Side-chain changes in a nanobody designed against a Streptomyces TIGR03086 family protein

The target is a TIGR03086 family protein from Streptomyces, possibly one domain of it: MANSVSSLIDNAVRATAPVVDGITDEQLGAPTPCTEYDVRALLNHLFHVVTNFQKLAVGERADLASVGEYLDEGDWRSRFREEGERLAAAWGTPGSAEGISPGMGLPQRTLAYMVLGDLLVHGWDLARATGQEYTPDATTVEEVAPEVEKIAPMGRNAGVYAEAVPVPAGATRFERLLGDTGRDVRWSPS

The starting nanobody, numbered sequentially along the chain as the target is: QVKLEESGGGLVQAGGSLRLSCAASERISDDNAMAWFRQAPGAEREFVAVIIELFRSTYYADSVKGRFTISRDNAKVTVYLQMNNLKREDTAVYFCAVGNPFSNLDDEGGMDYWGQGTQVTVSS

Modelled complex:
């Protein structure tokens, strides 16, 4: 029995939200494994994706290009967790993983795995950038990684992923996913 | 650099059919979106149809759904638009485009490369 998309998203949020919660304000300017993003920019990207993919789950259009500022006033750490919970609930809507996305022409199931990949991979990016541990659920990784790998060449052609990076012999499934999405698994802040 | 060249436009009676072709200067990867847009005189360019071969998916503007069909050839250098049951409202310059599927593909801002356009005129 395969896990539902909603349960996979819930697991990915439960792995990533504690990392977001542990980021200090002093760390927001730190570099991340994503060369175009410092911690603040990466958080804004992830917030934008988590918020807009709730709309996509119910067949609404999203504006994926106009990344806003999500870290203004309020407890954005708590808000990220809440948005992640809403994301999992939205993809629990019957039929959400079926059909073609309006305006994007992509299968709804593909969109679900795109946000899963963002949660898992950016959870690692943020953890490495801020000195936190990150251990996503192994079953979730086994389910998500092959699907993200199918779309990774498209992401590279679109400029959303860097070129794949070789991983060491004996790399875990998650480490192979990181490499395929352009991360050096040995990256650390200088 | 990819160049796109449309052909197959012309004058056609309402209710008739035309088939547009778009030839690419090189093979277009399966993970690119290939699309048709159109622009009527005095109007903004509007989305018509898109195909993403990697997912075997197509998407159509409501105004053409059921009448138009987008497809690609086996050699993946040509995209087609079969237009049936043409109406006067279909009169426009039709543009072929290639773009990034990570954006809204019914918006011209999601396209990276454009052809020159081919005129389709539907008479009553």
């Amino acid at each position: 029995m395969a896990n539902s998309v909603s349960s996979l998203i819930d697991n990915a949020v439960r792995a990533t939200a504690p990392v977001v919660d542990g980021i200090t304000d002093e760390q927001l300017g730190a570099p991340t494994p994503c060369t175009e993003y410092d911690v603040r920019a990466l958080l804004n990207h992830l917030f934008h994706v988590v918020t807009n993919f709730q709309k996509l789950a119910v067949g609404e259009r999203a504006d994926l290009a106009s990344v806003g500022e999500y870290l203004d006033e309020g407890d954005w750490r708590s808000r990220f967790r809440e948005e992640g919970e809403r994301l999992a609930a939205a993809w629990g809507t019957p039929g959400s993983a079926e059909g073609i996305s309006p305006g994007m022409g992509l299968p709804q199931r593909t969109l679900a795995y795109m946000v899963l990949g963002d949660l898992l991979v950016h959870g690692w990016d943020l953890a490495r950038a801020t000195g936190q541990e990150y251990t996503p659920d192994a079953t979730t990784v086994e389910e998500v990684a092959p699907e993200v790998e199918k779309i990774a060449p498209m992401g590279r052609n679109a400029g959303v992923y860097a070129e794949a990076v070789p991983v060491p012999a004996g790399a875990t499934r998650f480490e192979r996913l990181l490499g395929d999405t352009g991360r050096d698994v040995r990256w650390s802040p200088s | 650099q990819v160049k796109l060249e449309e052909s197959g436009g012309g004058l056609v009676q309402a209710g008739g059919s035309l088939r547009l072709s778009c030839a690419a200067s090189e093979r277009i990867s399966d993970d690119n979106a290939m699309a048709w847009f159109r622009q009527a005189p005095g109007a903004e360019r509007e989305f018509v149809a898109v195909i993403i071969e990697l997912f075997r998916s197509t998407y159509y503007a409501d105004s053409v759904k059921g009448r138009f069909t987008i497809s690609r050839d086996n050699a993946k250098v040509t995209v087609y638009l079969q237009m049936n049951n043409l109406k006067r409202e279909d009169t426009a310059v039709y543009f072929c485009a290639v773009g990034n599927p990570f954006s809204n593909l019914d918006d011209e801002g999601g396209m990276d490369y454009w052809g020159q356009g081919t005129q389709v005129t539907v008479s009553s």

All structures and binding outcomes here are computed predictions, not experimental measurements.

The first trial is N104Y, in the binder's CDR3, and predicted affinity falls sharply from that of the starting design. The asparagine only grazes target A62, G103 and M104. With tyrosine there is no reliable pose of the complex, so we have no new contacts to explain the loss, and cannot conclude that the ring lacks room.

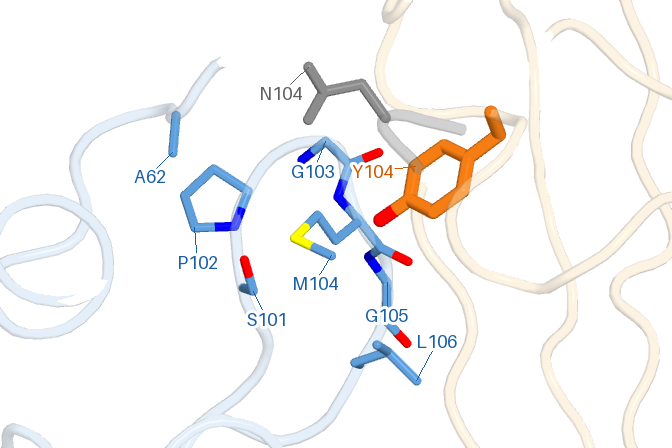
N104Y laid onto the earlier pose, with the old side chain gray, the new one orange, and target residues including A62, G103 and M104 blue. Throughout, dashed lines are the polar contacts of just the one model drawn; some don't hold up in repeat predictions, and the text doesn't count them.

Next is N100L, also in CDR3, which in silico looks like a downgrade. The asparagine rests against A158 on a target helix, whereas the leucine only skims the neighboring N157. Binder D106 also loses its backbone hydrogen bond to target G103, suggesting that in this background the change unsettles CDR3 farther along.

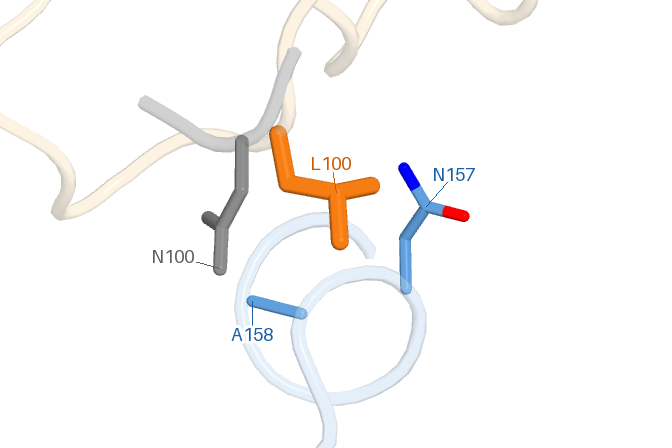
N100L beside target N157 and A158.

I52P, placed in CDR2 of the starting design, shifts predicted binding strongly for the worse. The isoleucine lies against target L106, a natural hydrophobic pairing, and the proline variant cannot be placed with confidence. Proline removes a backbone NH and restricts the chain, so it may distort CDR2 as well as shortening the side chain.

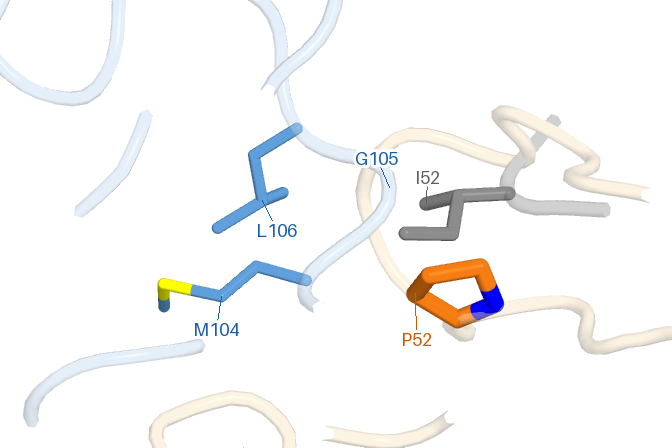
I52P near target M104, G105 and L106.

N104I+M111Y+D112R, all in CDR3, seems to diminish affinity greatly in the model. N104 has only its glancing contacts, and binder M111 and D112 have no lasting ones. The variant gives no dependable pose. A branched side chain, a new ring and a charge reversal could each alter the loop's shape, and their effects cannot be separated.

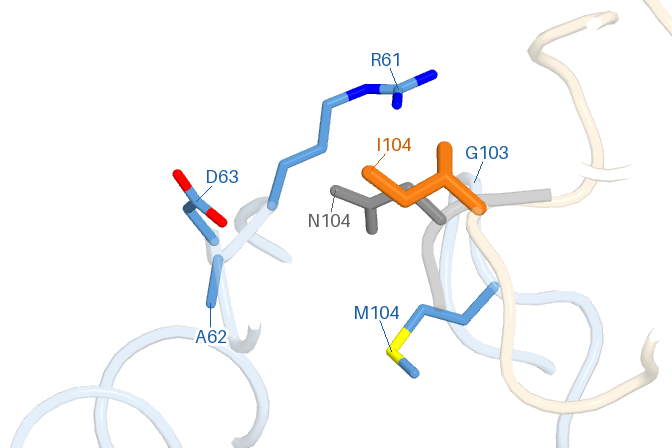
N104I near target R61, A62, G103 and M104.

Following F102L+D106G, predicted affinity decreases. Binder F102 lies in a largely nonpolar patch formed by target M114, M154, G155, A158 and V160. Binder D106 forms a salt bridge with target R61 and a backbone hydrogen bond with target G103. No convincing pose emerges without them. Leucine offers less surface and glycine gives up both charge and stiffness, so either could be responsible.

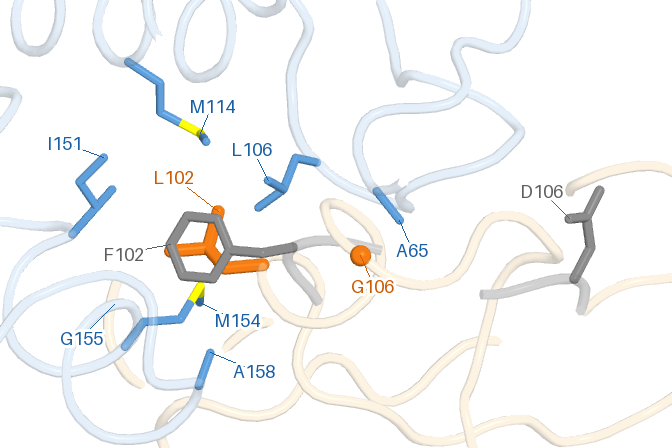
F102L+D106G with target residues including M114, M154, G155 and A158.

Checked in silico, N100R+F102N+S103T looks like a major downgrade, and its pose is unresolved. Binder N100 had rested on target A158, and binder S103 had only brushed the target. Putting a polar amide in the patch that held F102 is a plausible cause, but the arginine and threonine could contribute too.

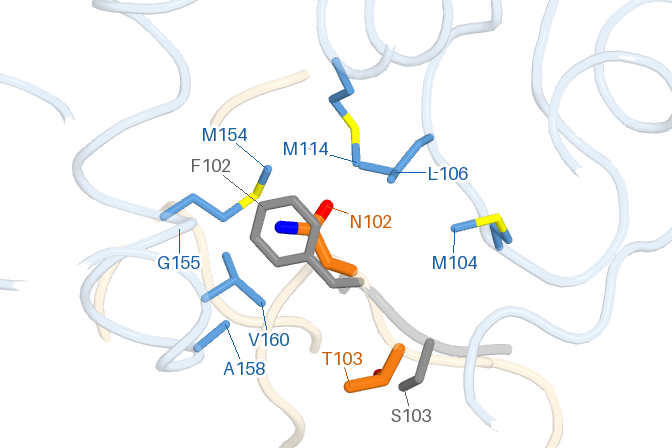
F102N and S103T laid onto the earlier pose, with target residues including M104, M114, M154 and V160.

S103R+N104Y+G110S, placed in CDR3 of the starting design, shifts predicted binding strongly for the better, and the variant becomes the best design so far. Y104 now lies against target R61, L64, G103 and M104 and hydrogen bonds to the backbone of A62. A broad ring with a polar tip suits this mix of side chains and exposed backbone. Binder R103 touches as lightly as the serine did, and position 110 stays clear of the target. Since N104Y alone fared badly, the tyrosine apparently needs help from at least one companion.

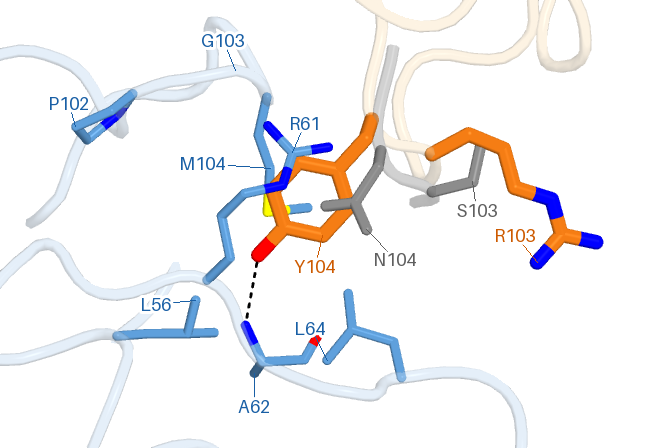
N104Y and S103R with target residues including R61, A62, L64, G103 and M104.

D107E seems to leave the predicted affinity of this new design intact. The CDR3 aspartate has no persistent contact, while the longer glutamate reaches target R61 and forms a salt bridge. That arginine already pairs with binder D106, which may be why another acid adds so little. The substitution is not kept.

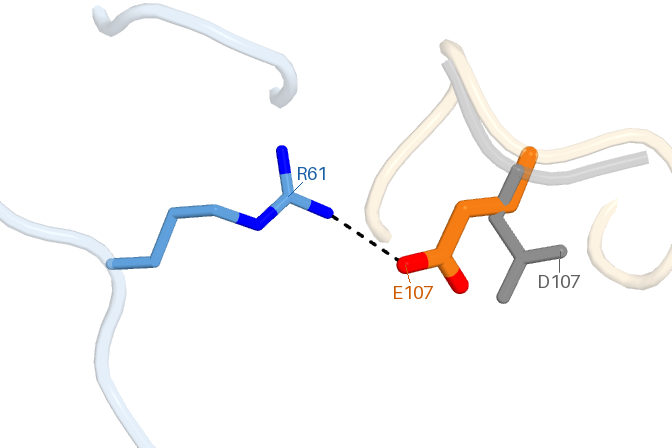
D107E beside target R61.

With the reversion R103S, predicted affinity is maintained. Either side chain only grazes target G103 and M104, and the loss of a contact between binder Y59 and target G105 has no evident cost. R103 stays in the design but appears dispensable. This variant differs from the lone N104Y only by G110S, which points to S110 as the tyrosine's helper. Contacts do not show how, though replacing a flexible glycine might steady CDR3.

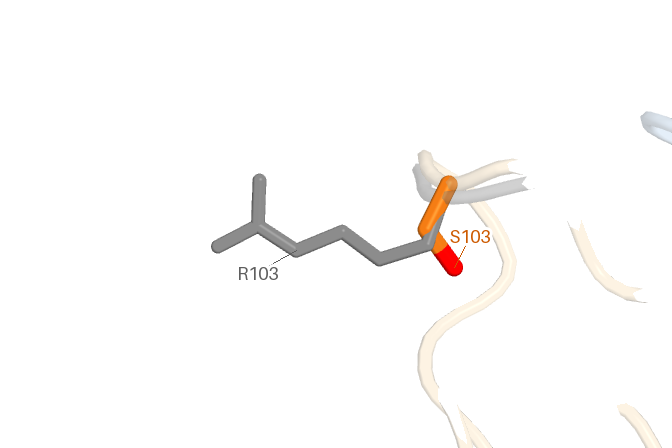
R103S, with no target residue close enough to be drawn.

N100L is tried again, now in the best design so far, and in silico it looks like an upgrade and is carried forward. The leucine holds the asparagine's contact with target A158 and adds N157. Binder F102 gains target L106 and I151, while binder F55 lets go of I151 and Y59 of G105. The same substitution hurt the starting design, so its value depends on the surrounding loop, perhaps because the altered CDR3 lets F102 settle further into its patch.

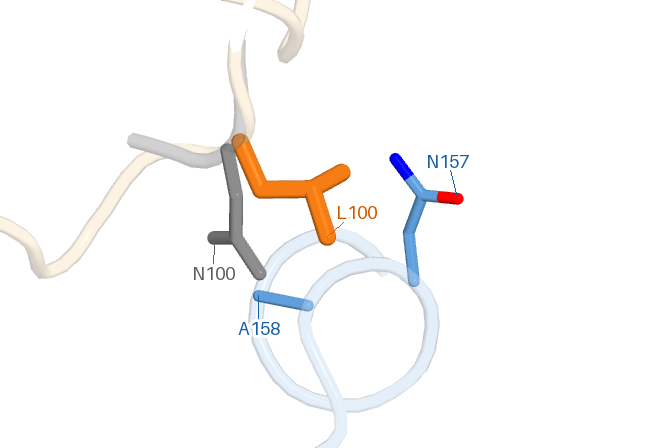
N100L beside target N157 and A158.

M34V+L54A shifts predicted binding favorably, and both substitutions join the best design so far. Position 34, in CDR1, has no sustained target contact with either residue. In CDR2, alanine still meets target M154 as leucine did. Binder I52 loses target L106 and binder P101 loses M154, so the contacts do not account for the gain. Relief of crowding is possible, but neither substitution can be credited separately.

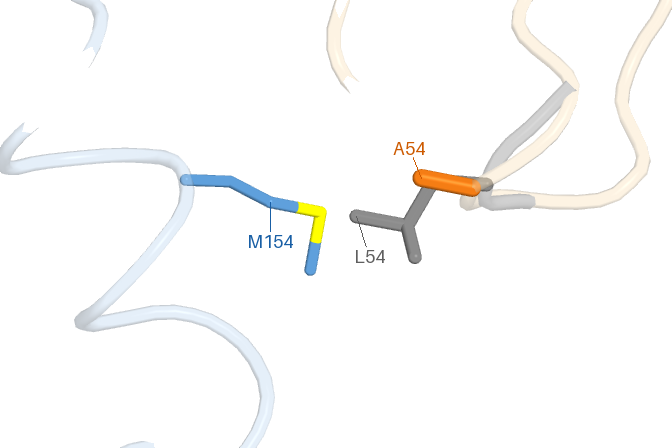
L54A beside target M154.

S57R+D106N seems to diminish modelled affinity severely. In CDR2, the serine's hydrogen bond to the backbone of target G105 gives way to an arginine leaning on target I100. Binder N106 retains neither the salt bridge to R61 nor the backbone bond to G103. Binder Y59 also loses target P102 and its own bond to G103, and F55 loses T110. New contacts from binder N32 and P101 around target N157 and M154 do not compensate. The likely problem is a loosened hold on the target's G103 loop, to which both substitutions may contribute.

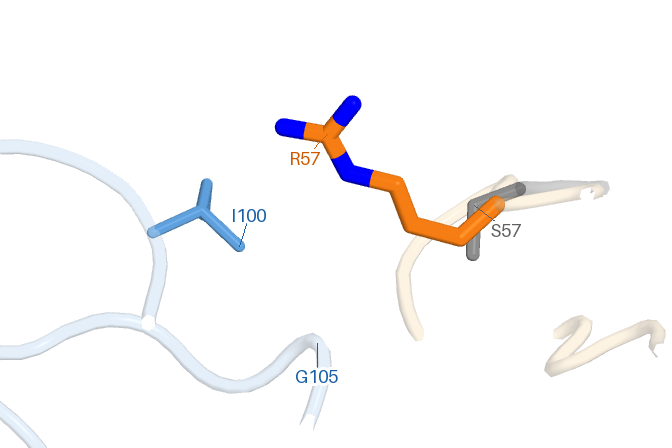
S57R near target I100 and G105, with the old binder laid onto the new pose.

After Y104M, predicted affinity decreases relative to the best design so far. The methionine still lies against target R61, G103 and M104, but the hydrogen bond to the A62 backbone is gone. Binder I52 picks up target L106 and P101 picks up A158, without rescuing it. This single change suggests that tyrosine's hydroxyl, its rigid ring or both provide something a flexible nonpolar chain cannot.

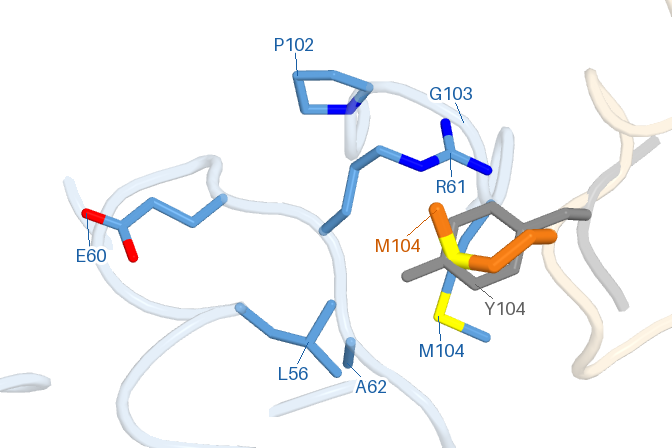
Y104M with target residues including R61, A62, G103 and M104.

In silico, F55Y+Y104F+L105I looks like a large downgrade. Binder Y55 keeps target L106, P107 and M154 but loses T110. F104 stays in the tyrosine's site, with no hydroxyl to bond to A62. I105 preserves the backbone bond to target G103 and adds contact with M104 and G105, yet binder Y59 comes away from target I100 and G103, hydrogen bond included. Lost hydrogen bonds may outweigh the extra packing, though no one substitution can be blamed.

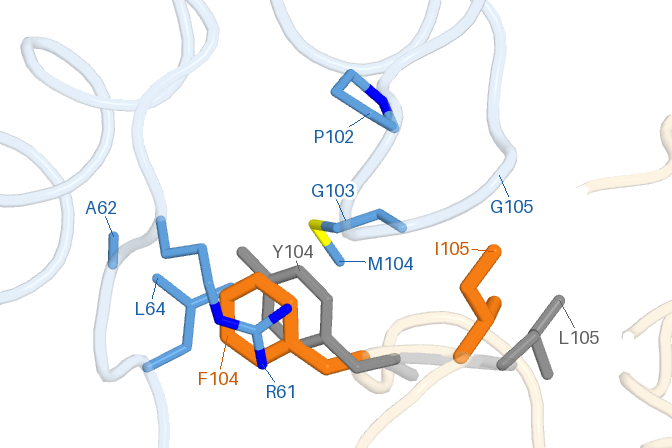
Y104F and L105I with target residues including R61, A62, G103, M104 and G105.

L100I, placed in the best design so far, leaves predicted binding about where it was. Both isomers rest on target A158, and a new hydrogen bond from binder N32 to target N157 brings no clear benefit. The position seems indifferent to where the side chain branches, and leucine is retained.

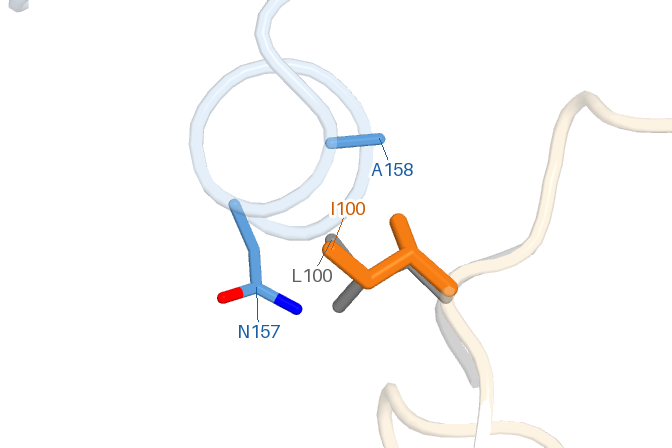
L100I beside target N157 and A158.

F102Y seems to diminish computed affinity. The ring keeps target L106, M114, M154, G155, A158 and V160 but loses I151. The only chemical difference is a hydroxyl, which finds no hydrogen-bond partner on the target. It probably pays for leaving water to enter a nonpolar site, and may nudge the ring out of its best position.

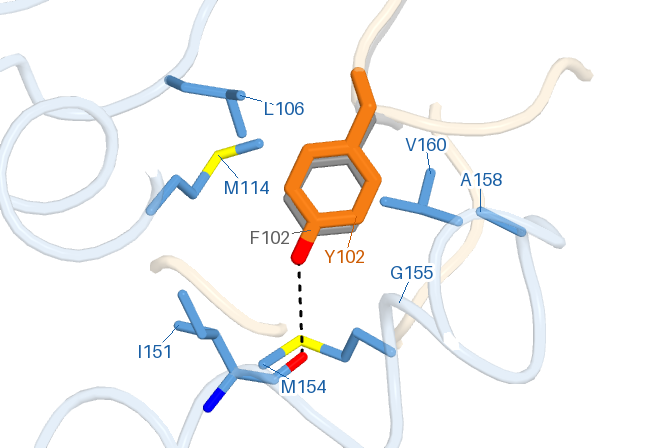
F102Y with target residues including L106, M114, I151, M154 and V160.

With F55W+R103K+Y104Q, predicted affinity drops steeply. The larger W55 reaches target I151 but gives up P107, and K103 remains as peripheral as the arginine. Q104 keeps a hydrogen bond to the A62 backbone but loses target G103, while binder Y59 loses target I100. Added contacts from binder I52 and P101 do not offset this. The A62 bond alone evidently does not secure a good result, although the tryptophan could be as costly as the missing tyrosine ring.

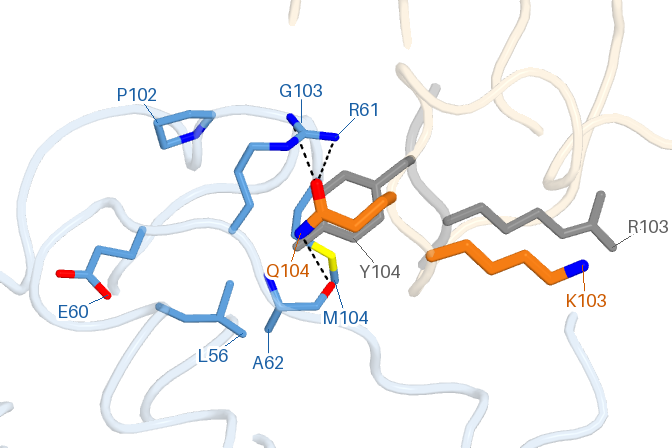
Y104Q and R103K with target residues including R61, A62, G103 and M104.

The best design overall carries M34V+L54A+N100L+S103R+N104Y+G110S. It has a confidently modelled interface and is predicted to bind far better than the start.

Its sequence is: QVKLEESGGGLVQAGGSLRLSCAASERISDDNAVAWFRQAPGAEREFVAVIIEAFRSTYYADSVKGRFTISRDNAKVTVYLQMNNLKREDTAVYFCAVGLPFRYLDDEGSMDYWGQGTQVTVSS

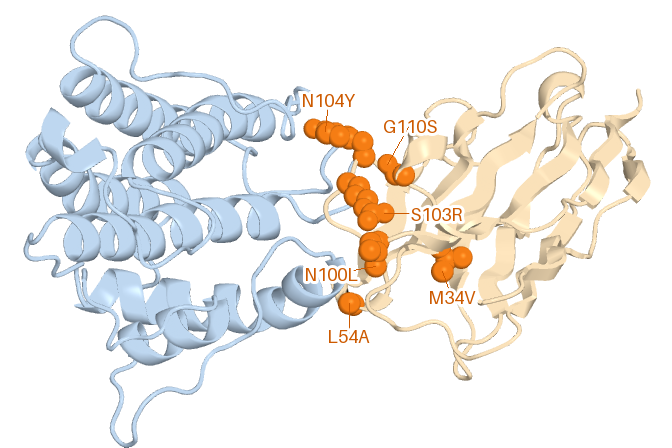
The whole final complex, target pale blue and binder pale orange, with side chains that differ from the start as orange spheres.

The predictions favor a binder that covers the target's nonpolar patch and hydrogen bonds to the loops beside it. Binder position 102 prefers phenylalanine, set against target L106, M114, I151, M154 and their neighbors, where even an added hydroxyl is penalized. F55 covers target L106, P107, T110 and M154, and its replacements fared badly, though only in combinations. Position 104 does best with tyrosine, giving both a ring against target R61 and M104 and a bond to A62, with support apparently coming from binder S110. In that setting, leucine or isoleucine suits position 100, against target A158, and the smaller V34 and A54 are favored as a pair.

On the polar side, the favored designs keep binder S57, Y59, L105 and D106 bonded to the target backbone at G103 and G105, D106 paired with target R61, and D31 bonded to target N157. A positive charge at binder 103 or another salt bridge from 107 offers little. The predictions argue against proline at 52, polar groups at 102, and changes that trade those backbone hydrogen bonds for extra packing.